The target was small ribosomal subunit protein bS20.

Target sequence: MANHYSALKRARQTETRTARNRANTSRMRTQLRALRTAIAGGDAAQVKTEFSGTVSLLDKAVQKGVLHKNTASRYKARLSARVKAKTSK

Starting nanobody, numbered sequentially rather than by an antibody scheme: QVQLQESGGGLVQPGGSLRLSCAASGFTDNIYYIGWFRQAPGKEREFVAASNWIIEMTNYADSVKGRFTISTDNAKNTVYLQMNSLNSGDTAVYYCAAGTRNSDYYDRPEYYDYWGQGTQVTVSS

Co-folded model of the target and the binder:
């Protein structure tokens, strides 16, 4: 009888975590697409709005354990440089 | 379990191009990094390129920056390596690899849990 409960619980937790990861990945990719489109279009106000939304989702992904803190920090720096390049004086 | 299958290797002349493919199957939603490593005879396996599965942030070894591009097709669970301006130093067996750990070590082969069988790329005149 030992570990049948543990095996069932682990399987259920894995399925829930997989569904959450899929949803988080889809949401993140949609927002990143929106930012890329705004950068290509050159509208500074929309770029600012989409970048802010992107930073918010990256920070939430770190809080949820979906994304490593250092990965998020490096990507935010990379995106910030691209945003600055498109809106530079 | 994640299963990886590479394809697209071959013989190419210096300055030429090849596109490698890696089909991922199984429990792919748990992938954190997916990438490419290569190993020439008598040398250690070395990092080439990686992409974060979630945000598609790319990272490259300095020796391939500007020449190689990693990309993904999530609908097909496939990762690609476009290799341009090939030279003899690129001759190696190329391995697709996937890591499921939430870590920052995208360039360390010991942090990748699943590996393909490899595809040979040979650059010679």
């Amino acid at each position: 009888m030992a570990n049948h409960y543990s095996a069932l619980k682990r399987a259920r937790q894995t399925e829930t975590r997989t569904a959450r990861n899929r949803a988080n990945t889809s949401r993140m990719r949609t927002q990143l697409r929106a930012l890329r489109t705004a950068i290509a279009g050159g509208d500074a106000a929309q770029v600012k709005t989409e970048f802010s939304g992107t930073v918010s989702l990256l920070d939430k992904a770190v809080q949820k354990g979906v994304l490593h803190k250092n990965t998020a920090s490096r990507y935010k720096a990379r995106l910030s440089a691209r945003v600055k390049a498109k809106t530079s004086k | 379990q994640v299963q990886l299958q590479e394809s697209g290797g071959g013989l190419v002349q210096p300055g030429g191009s090849l596109r490698l493919s890696c089909a991922a199957s199984g429990f792919t939603d748990n992938i954190y990094y997916i990438g490419w490593f290569r190993q020439a005879p008598g040398k250690e396996r070395e990092f080439v390129a990686a992409s974060n599965w979630i945000i598609e942030m790319t990272n490259y070894a300095d020796s391939v920056k500007g020449r190689f591009t990693i990309s993904t097709d999530n609908a097909k669970n496939t990762v690609y390596l476009q290799m341009n301006s090939l030279n003899s130093g690129d001759t190696a067996v190329y391995y697709c690899a996937a890591g499921t750990r939430n870590s920052d070590y995208y360039d360390r082969p010991e942090y990748y849990d699943y590996w393909g069988q490899g595809t040979q790329v040979t650059v010679s005149s």

All structures and changes in binding described here were computed, not measured.

The first design made three replacements in the starting nanobody, which served as the reference: N to W at position 30, I to V at 55 and N to T at 102. N30 (CDR1) had hydrogen-bonded to the target's T18, I55 (CDR2) had nestled among its M28, L32, L67 and Y75, and N102 (CDR3) had hydrogen-bonded to its backbone at G65 and H68. Computed binding went down sharply. No reliable pose emerged, so the cause was unclear, and the replacements were dropped.

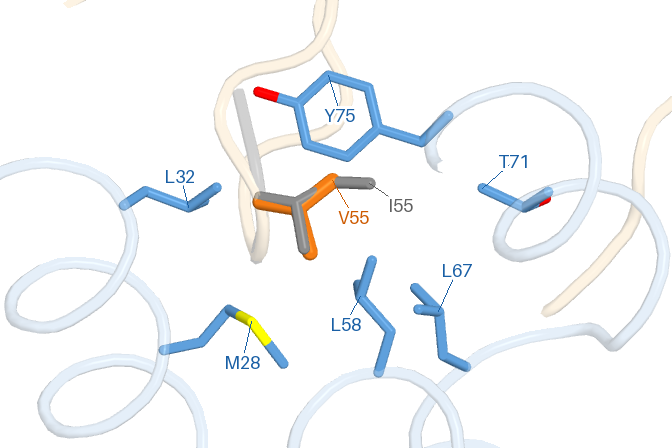
I to V at 55, overlaid on the reference pose near target M28, L32, L67 and Y75, with the old side chain gray, the new one orange and target residues blue. Here and below, any dashes link polar atoms that lie close in one sampled model; only those that persist from model to model count as bonds in the text.

The next design combined I to V at position 55, N to Q at 59 and S to Y at 103. Besides I55's hydrophobic contacts, this involved N59's hydrogen bond to the target's R78 and S103's faint contact with its H68 and T71. The calculation disfavored it. The pose was uncertain, though the smaller valine may have underfilled the hydrophobic patch.

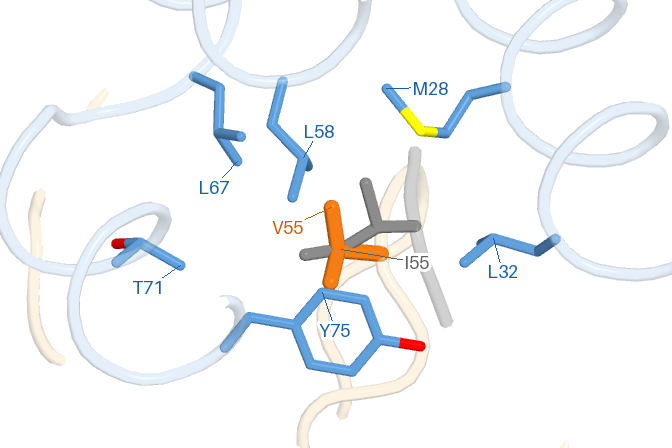
I to V at 55, with target M28, L32, L67 and Y75.

Three CDR2 neighbors changed together: M to W at position 57, T to W at 58 and N to Y at 59. M57 had lain against the target's Y75 and R78, while T58's backbone and N59 had hydrogen-bonded to that arginine. The set was predicted to be very harmful. The binder could not be placed reliably; consecutive aromatic rings may have been too bulky here.

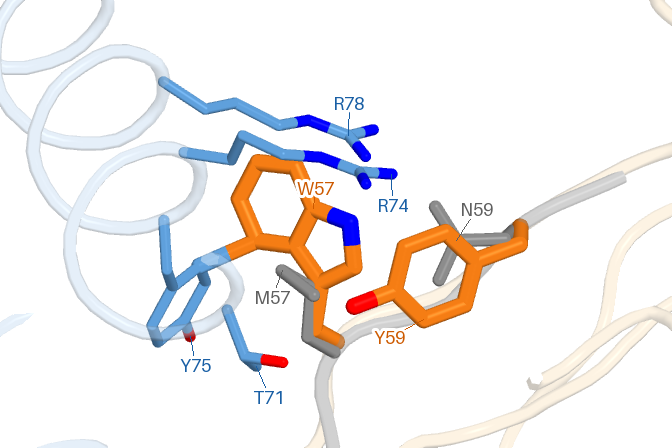
M to W at 57 and N to Y at 59, with target Y75 and R78.

A single replacement, N to R at position 59, altered a hydrogen-bond partner of the target's R78. Computed binding went down. No dependable pose was found, but a positive side chain beside the target's R74 and R78 would plausibly be repelled.

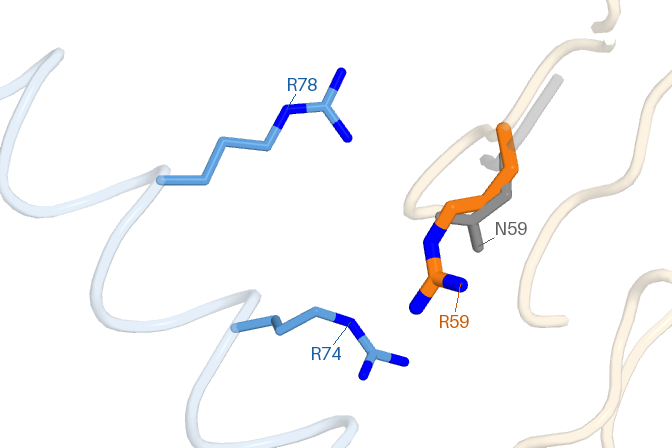
N to R at 59, with target R74 and R78.

Next came N to V at position 30, N to L at 102 and D to F at 104. The asparagines had hydrogen-bonded to the target's T18 and its G65–H68 loop, while D104 had a hydrogen bond to its T71 and a salt bridge to its R74. This was strongly disfavored by the calculation. The pose was unresolved, but none of these hydrophobic side chains can hydrogen-bond, which probably mattered.

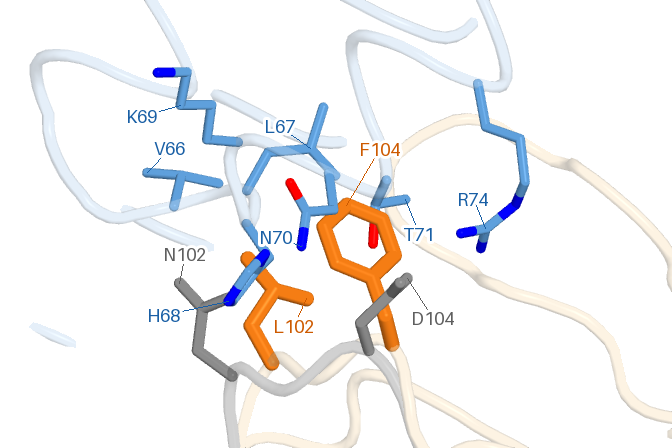
N to L at 102 and D to F at 104, overlaid on the reference pose near target H68, T71 and R74.

I to Q at position 55 changed only the residue lodged among the target's M28, L32, L67 and Y75. It was predicted to be very harmful. Although no trustworthy pose resulted, the likely problem was a polar amide in hydrophobic surroundings, where it would shed water and gain little in return.

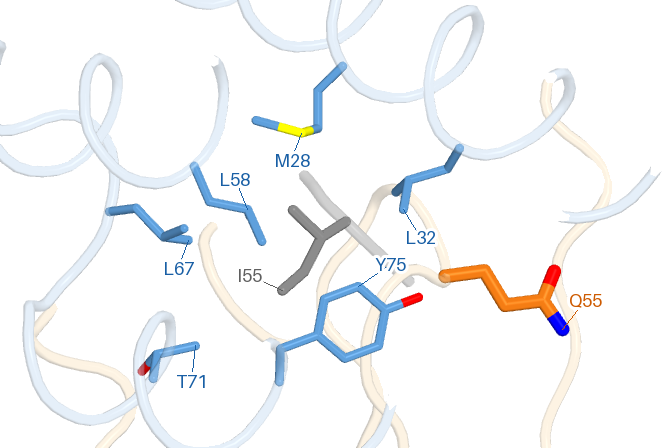
I to Q at 55, overlaid on the reference pose near target M28, L32, L67 and Y75.

Another design carried Y to Q at position 33, I to V at 55 and M to K at 57. Y33 had hydrogen-bonded to the target's T71, I55 had occupied the hydrophobic patch, and M57 had rested on the target's Y75 and R78. Computed binding fell steeply, and the pose was uncertain. Lysine near the target's arginines was one suspect among the three.

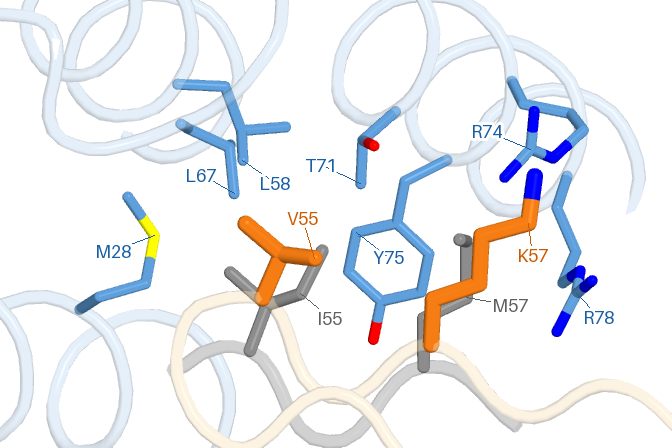
I to V at 55 and M to K at 57, overlaid on the reference pose near target L67, Y75 and R78.

D to G at position 29 removed a CDR1 side chain that had touched the target's T18 and formed a salt bridge with its R22. The replacement was predicted to be harmless, though it was not kept. Glycine only grazed the target's T18 and N21. The salt bridge seemed dispensable, perhaps because water competes well for exposed charges.

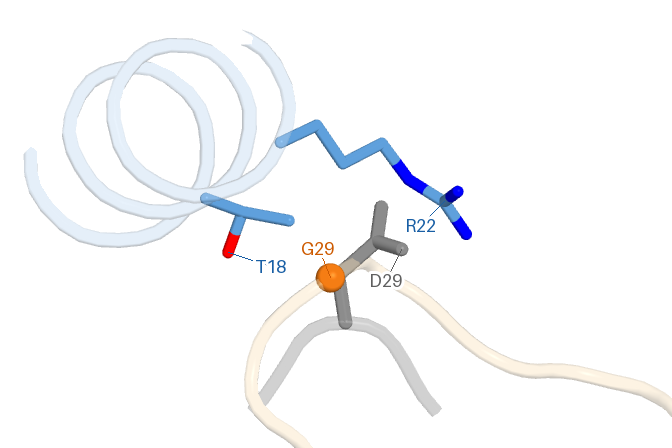
D to G at 29, with target T18 and R22.

The following design made N to K at position 52, N to D at 102 and Y to D at 106. N52 had brushed the target's L67 and T71, and Y106 its R74; N102 had bonded to its loop backbone. The calculation strongly disfavored the combination. No pose could be trusted, but aspartate, unlike asparagine, cannot donate a side-chain hydrogen bond to a backbone carbonyl, which may have contributed.

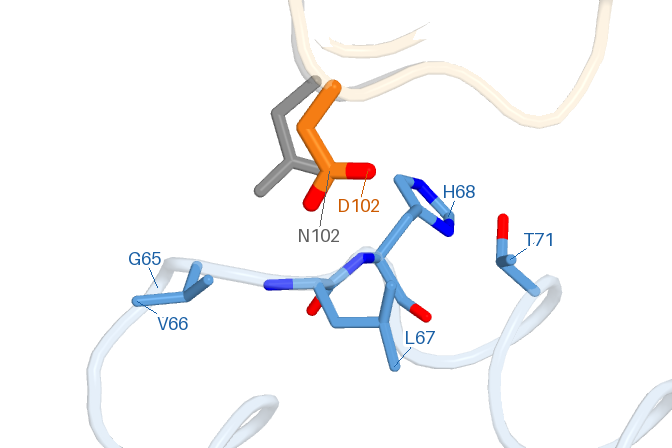
N to D at 102, overlaid on the reference pose near target G65, L67 and H68.

F to T at position 27 was joined by N to D at 59 and D to Q at 104. F27 had no steady contact, N59 had bonded to the target's R78, and D104 to its T71 and R74. Computed binding stayed about level, and the reference stood. In a shifted pose, D59 formed a salt bridge with the target's R78, while Q104 gave up the bridge to its R74, touching its H68 and hydrogen-bonding to its N70 instead. Gains and losses may have canceled.

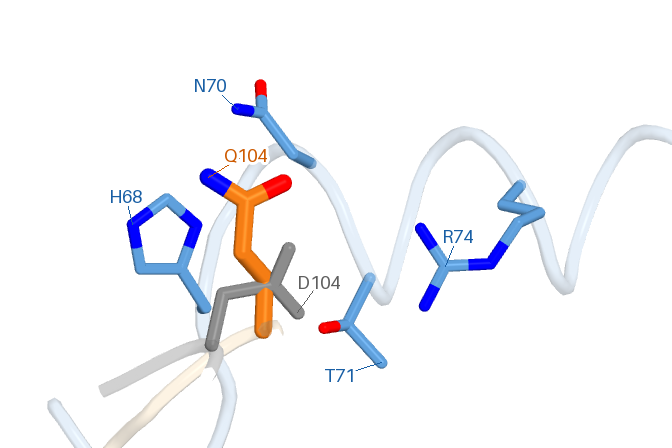
D to Q at 104, with target H68, N70, T71 and R74.

Then came N to L at position 30, I to R at 55 and D to T at 104, whose old residues had met the target's T18, hydrophobic patch and R74, respectively. They were predicted to be very harmful. The pose was undetermined, though a charge in the hydrophobic patch would probably be costly.

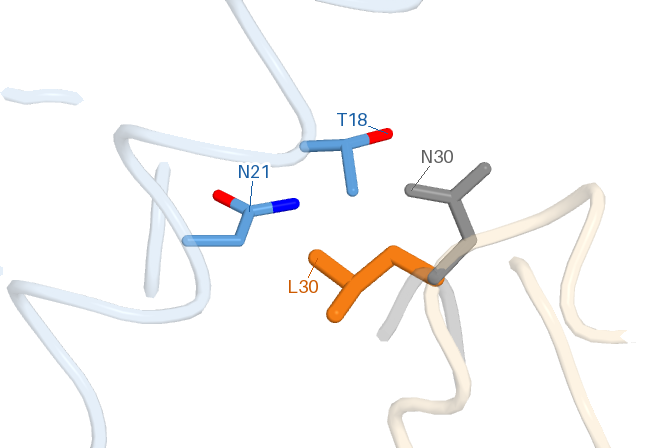
N to L at 30, overlaid on the reference pose near target T18 and N21.

A further design had D to N at position 29, M to L at 57 and D to L at 104. The aspartates had paired with the target's R22 and R74, and M57 had leaned on its Y75 and R78. Computed binding dropped far below the reference. No reliable pose appeared. Since D29 had seemed dispensable, the leucines were the likelier cause.

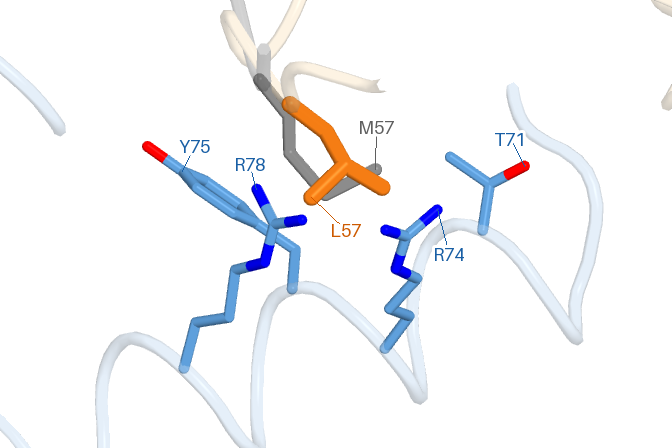
M to L at 57, with target R74, Y75 and R78.

T to S at position 58 accompanied N to H at 102 and S to T at 103. T58's backbone had bonded to the target's R78 and N102 to its loop, while S103 had made only glancing contact. The calculation disfavored this design. Its pose was unsettled; histidine's ring may have fitted the loop less well than asparagine's amide.

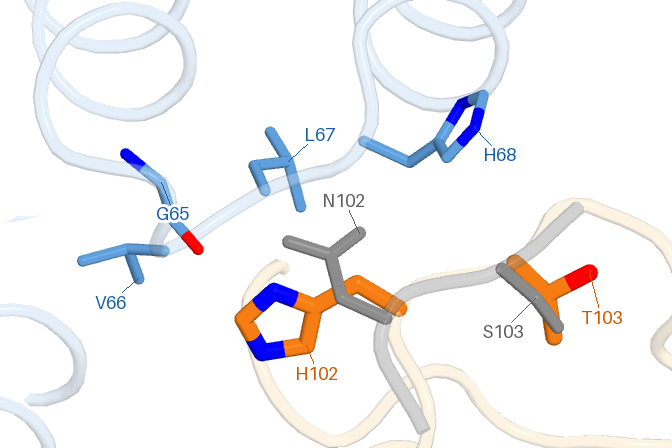
N to H at 102 and S to T at 103, overlaid on the reference pose near target G65, L67 and H68.

Aromatic residues entered through D to W at position 29, I to F at 55 and M to Y at 57. D29 had paired with the target's R22, and both I55 and M57 had contacted its Y75. The predicted effect was very harmful. With no dependable pose, crowding by the rigid rings remained only a guess.

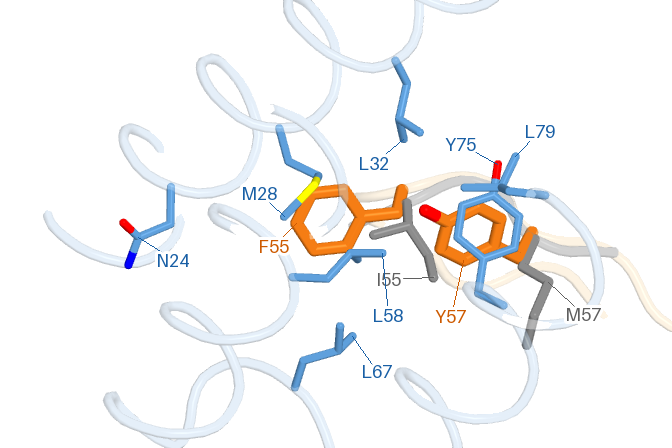
I to F at 55 and M to Y at 57, overlaid on the reference pose near target M28, L32, L67 and Y75.

D to G at position 29 returned, alongside G to M at 99 and E to G at 110. D29 had paired with the target's R22; the two CDR3 residues had no steady target contact. Computed binding went up greatly, and this design became the reference. G29 skimmed the target's N21, while M99 and G110 still made no steady contact. Elsewhere, the binder's N30 gained a hydrogen bond to the target's N21, Y33 gained one to its R74, and D104 settled against its T71, though I54 lost touch with its V66. Because G29 alone had been neutral, the CDR3 replacements may have helped indirectly by reshaping that loop, but neither was tested separately.

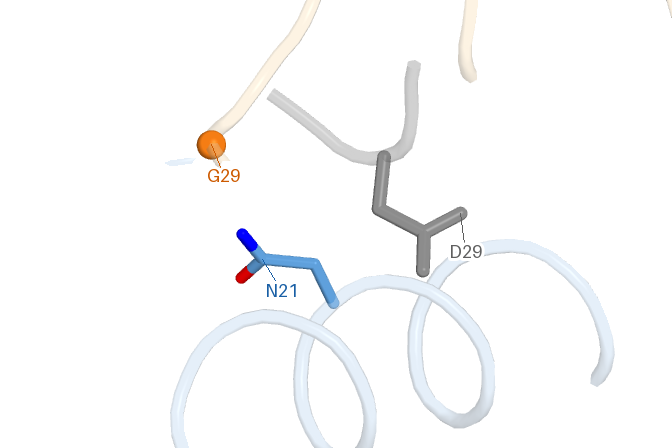
D to G at 29 near target N21, with the old binder overlaid on the new pose.

I to L at position 54 altered a CDR2 residue lying against the target's T25 and M28. It was predicted to be helpful and was carried into the reference. L54 kept those contacts, reached the target's L67 and added a backbone hydrogen bond to its R29. Leucine branches farther from the backbone than isoleucine, which probably suited this hydrophobic surface better.

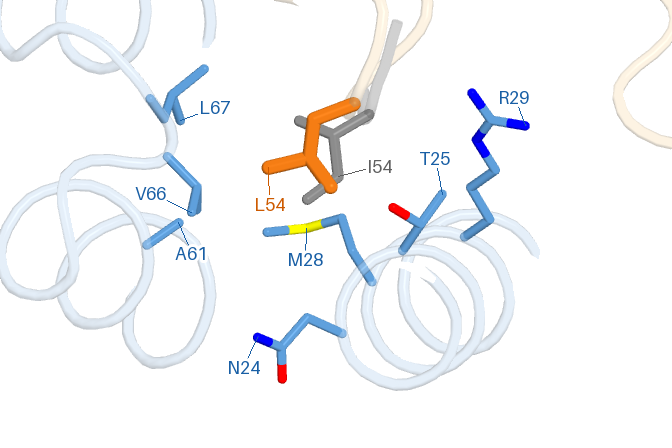
I to L at 54, with target T25, M28, R29 and L67.

The next replacements were G to S at position 29, L to S at 54 and G to E at 110. G29 had skimmed the target's N21, L54 had covered its T25, M28 and L67, and G110 had no steady contact. The calculation strongly disfavored them. S54 retained the backbone bond but lost the target's M28 and L67, and the binder's T28 left the target's T14. Lost hydrophobic contact probably mattered, although restoring E110 could also have contributed.

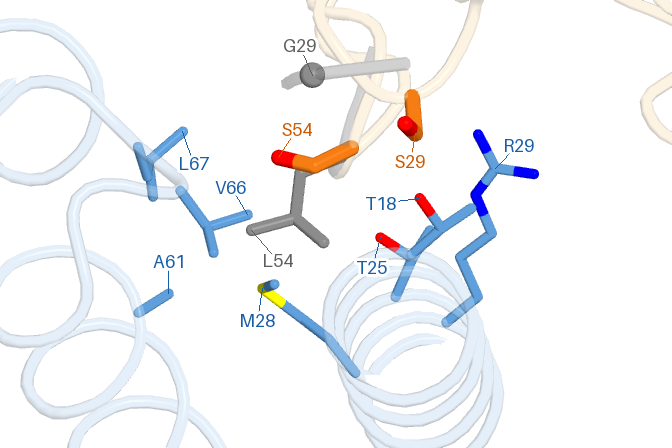
L to S at 54 and G to S at 29, with target T18, T25, M28 and L67.

Y to L at position 33, D to E at 104 and Y to S at 106 changed residues that all met the target's R74; Y33 and D104 had also hydrogen-bonded to its T71. Computed binding went down markedly. L33 and S106 made no steady contact, and E104 kept only the salt bridge. Retaining the charge apparently could not make up for losing the surrounding hydrogen bonds and packing.

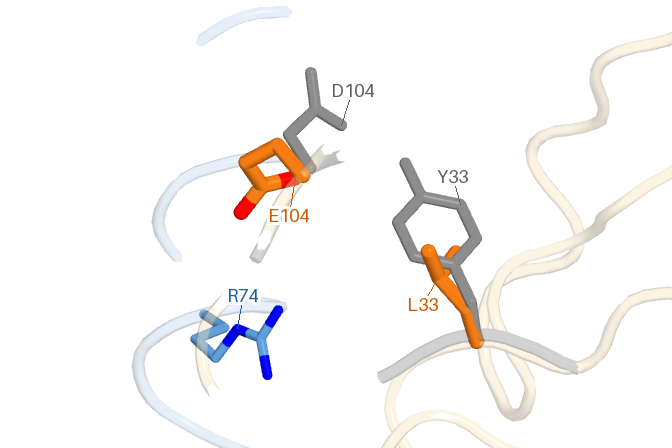
D to E at 104 and Y to L at 33 near target R74, with the old binder overlaid on the new pose.

S to T at position 103 changed a residue that just brushed the target's H68. It was predicted to be harmless, and the reference stayed. T103 only grazed the target's H68 and T71, so its extra methyl group probably had little to do.

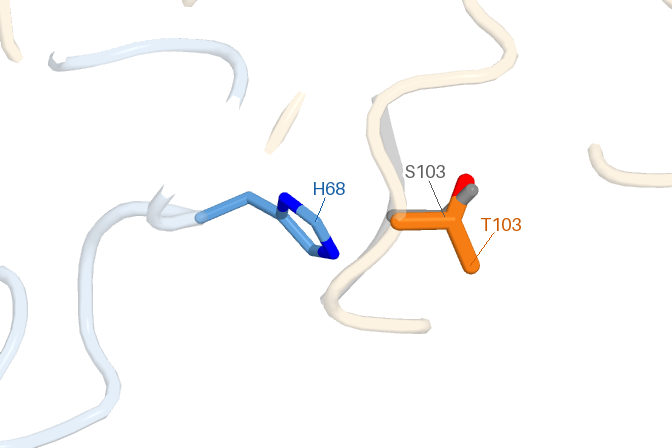
S to T at 103, with target H68.

The best design overall carried D to G at position 29, I to L at 54, G to M at 99 and E to G at 110. Its computed binding was far above that of the start, with a moderately confident interface.

Final sequence: QVQLQESGGGLVQPGGSLRLSCAASGFTGNIYYIGWFRQAPGKEREFVAASNWLIEMTNYADSVKGRFTISTDNAKNTVYLQMNSLNSGDTAVYYCAAMTRNSDYYDRPGYYDYWGQGTQVTVSS

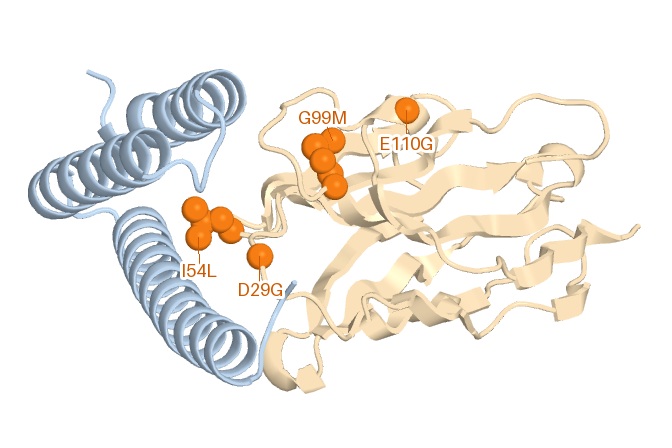
The final complex, with the target pale blue, the binder pale orange and side chains differing from the start as orange spheres.

The predictions favored medium-sized aliphatic side chains against the target's M28, L32, L67 and Y75: leucine at binder position 54 and isoleucine at 55, with M57 alongside. Glutamine at 55 was disfavored alone, and smaller, charged or aromatic residues there appeared only in disfavored combinations.

Around this patch, the favored designs offered polar partners: the binder's Y33 and D104 for the target's T71 and R74, N102 for its loop backbone, N30 for its N21 and N59 for its R78. These positions were mostly changed in groups, so their individual importance was less certain. Positions 29 and 103 tolerated the small replacements tested alone, and M99 and G110 were worth retaining with G29 despite making no steady contact. The calculations argued against positive charge facing the target's R78, bulky rings crowded into CDR2, and hydrophobic replacements for the binder's hydrogen-bonding side chains.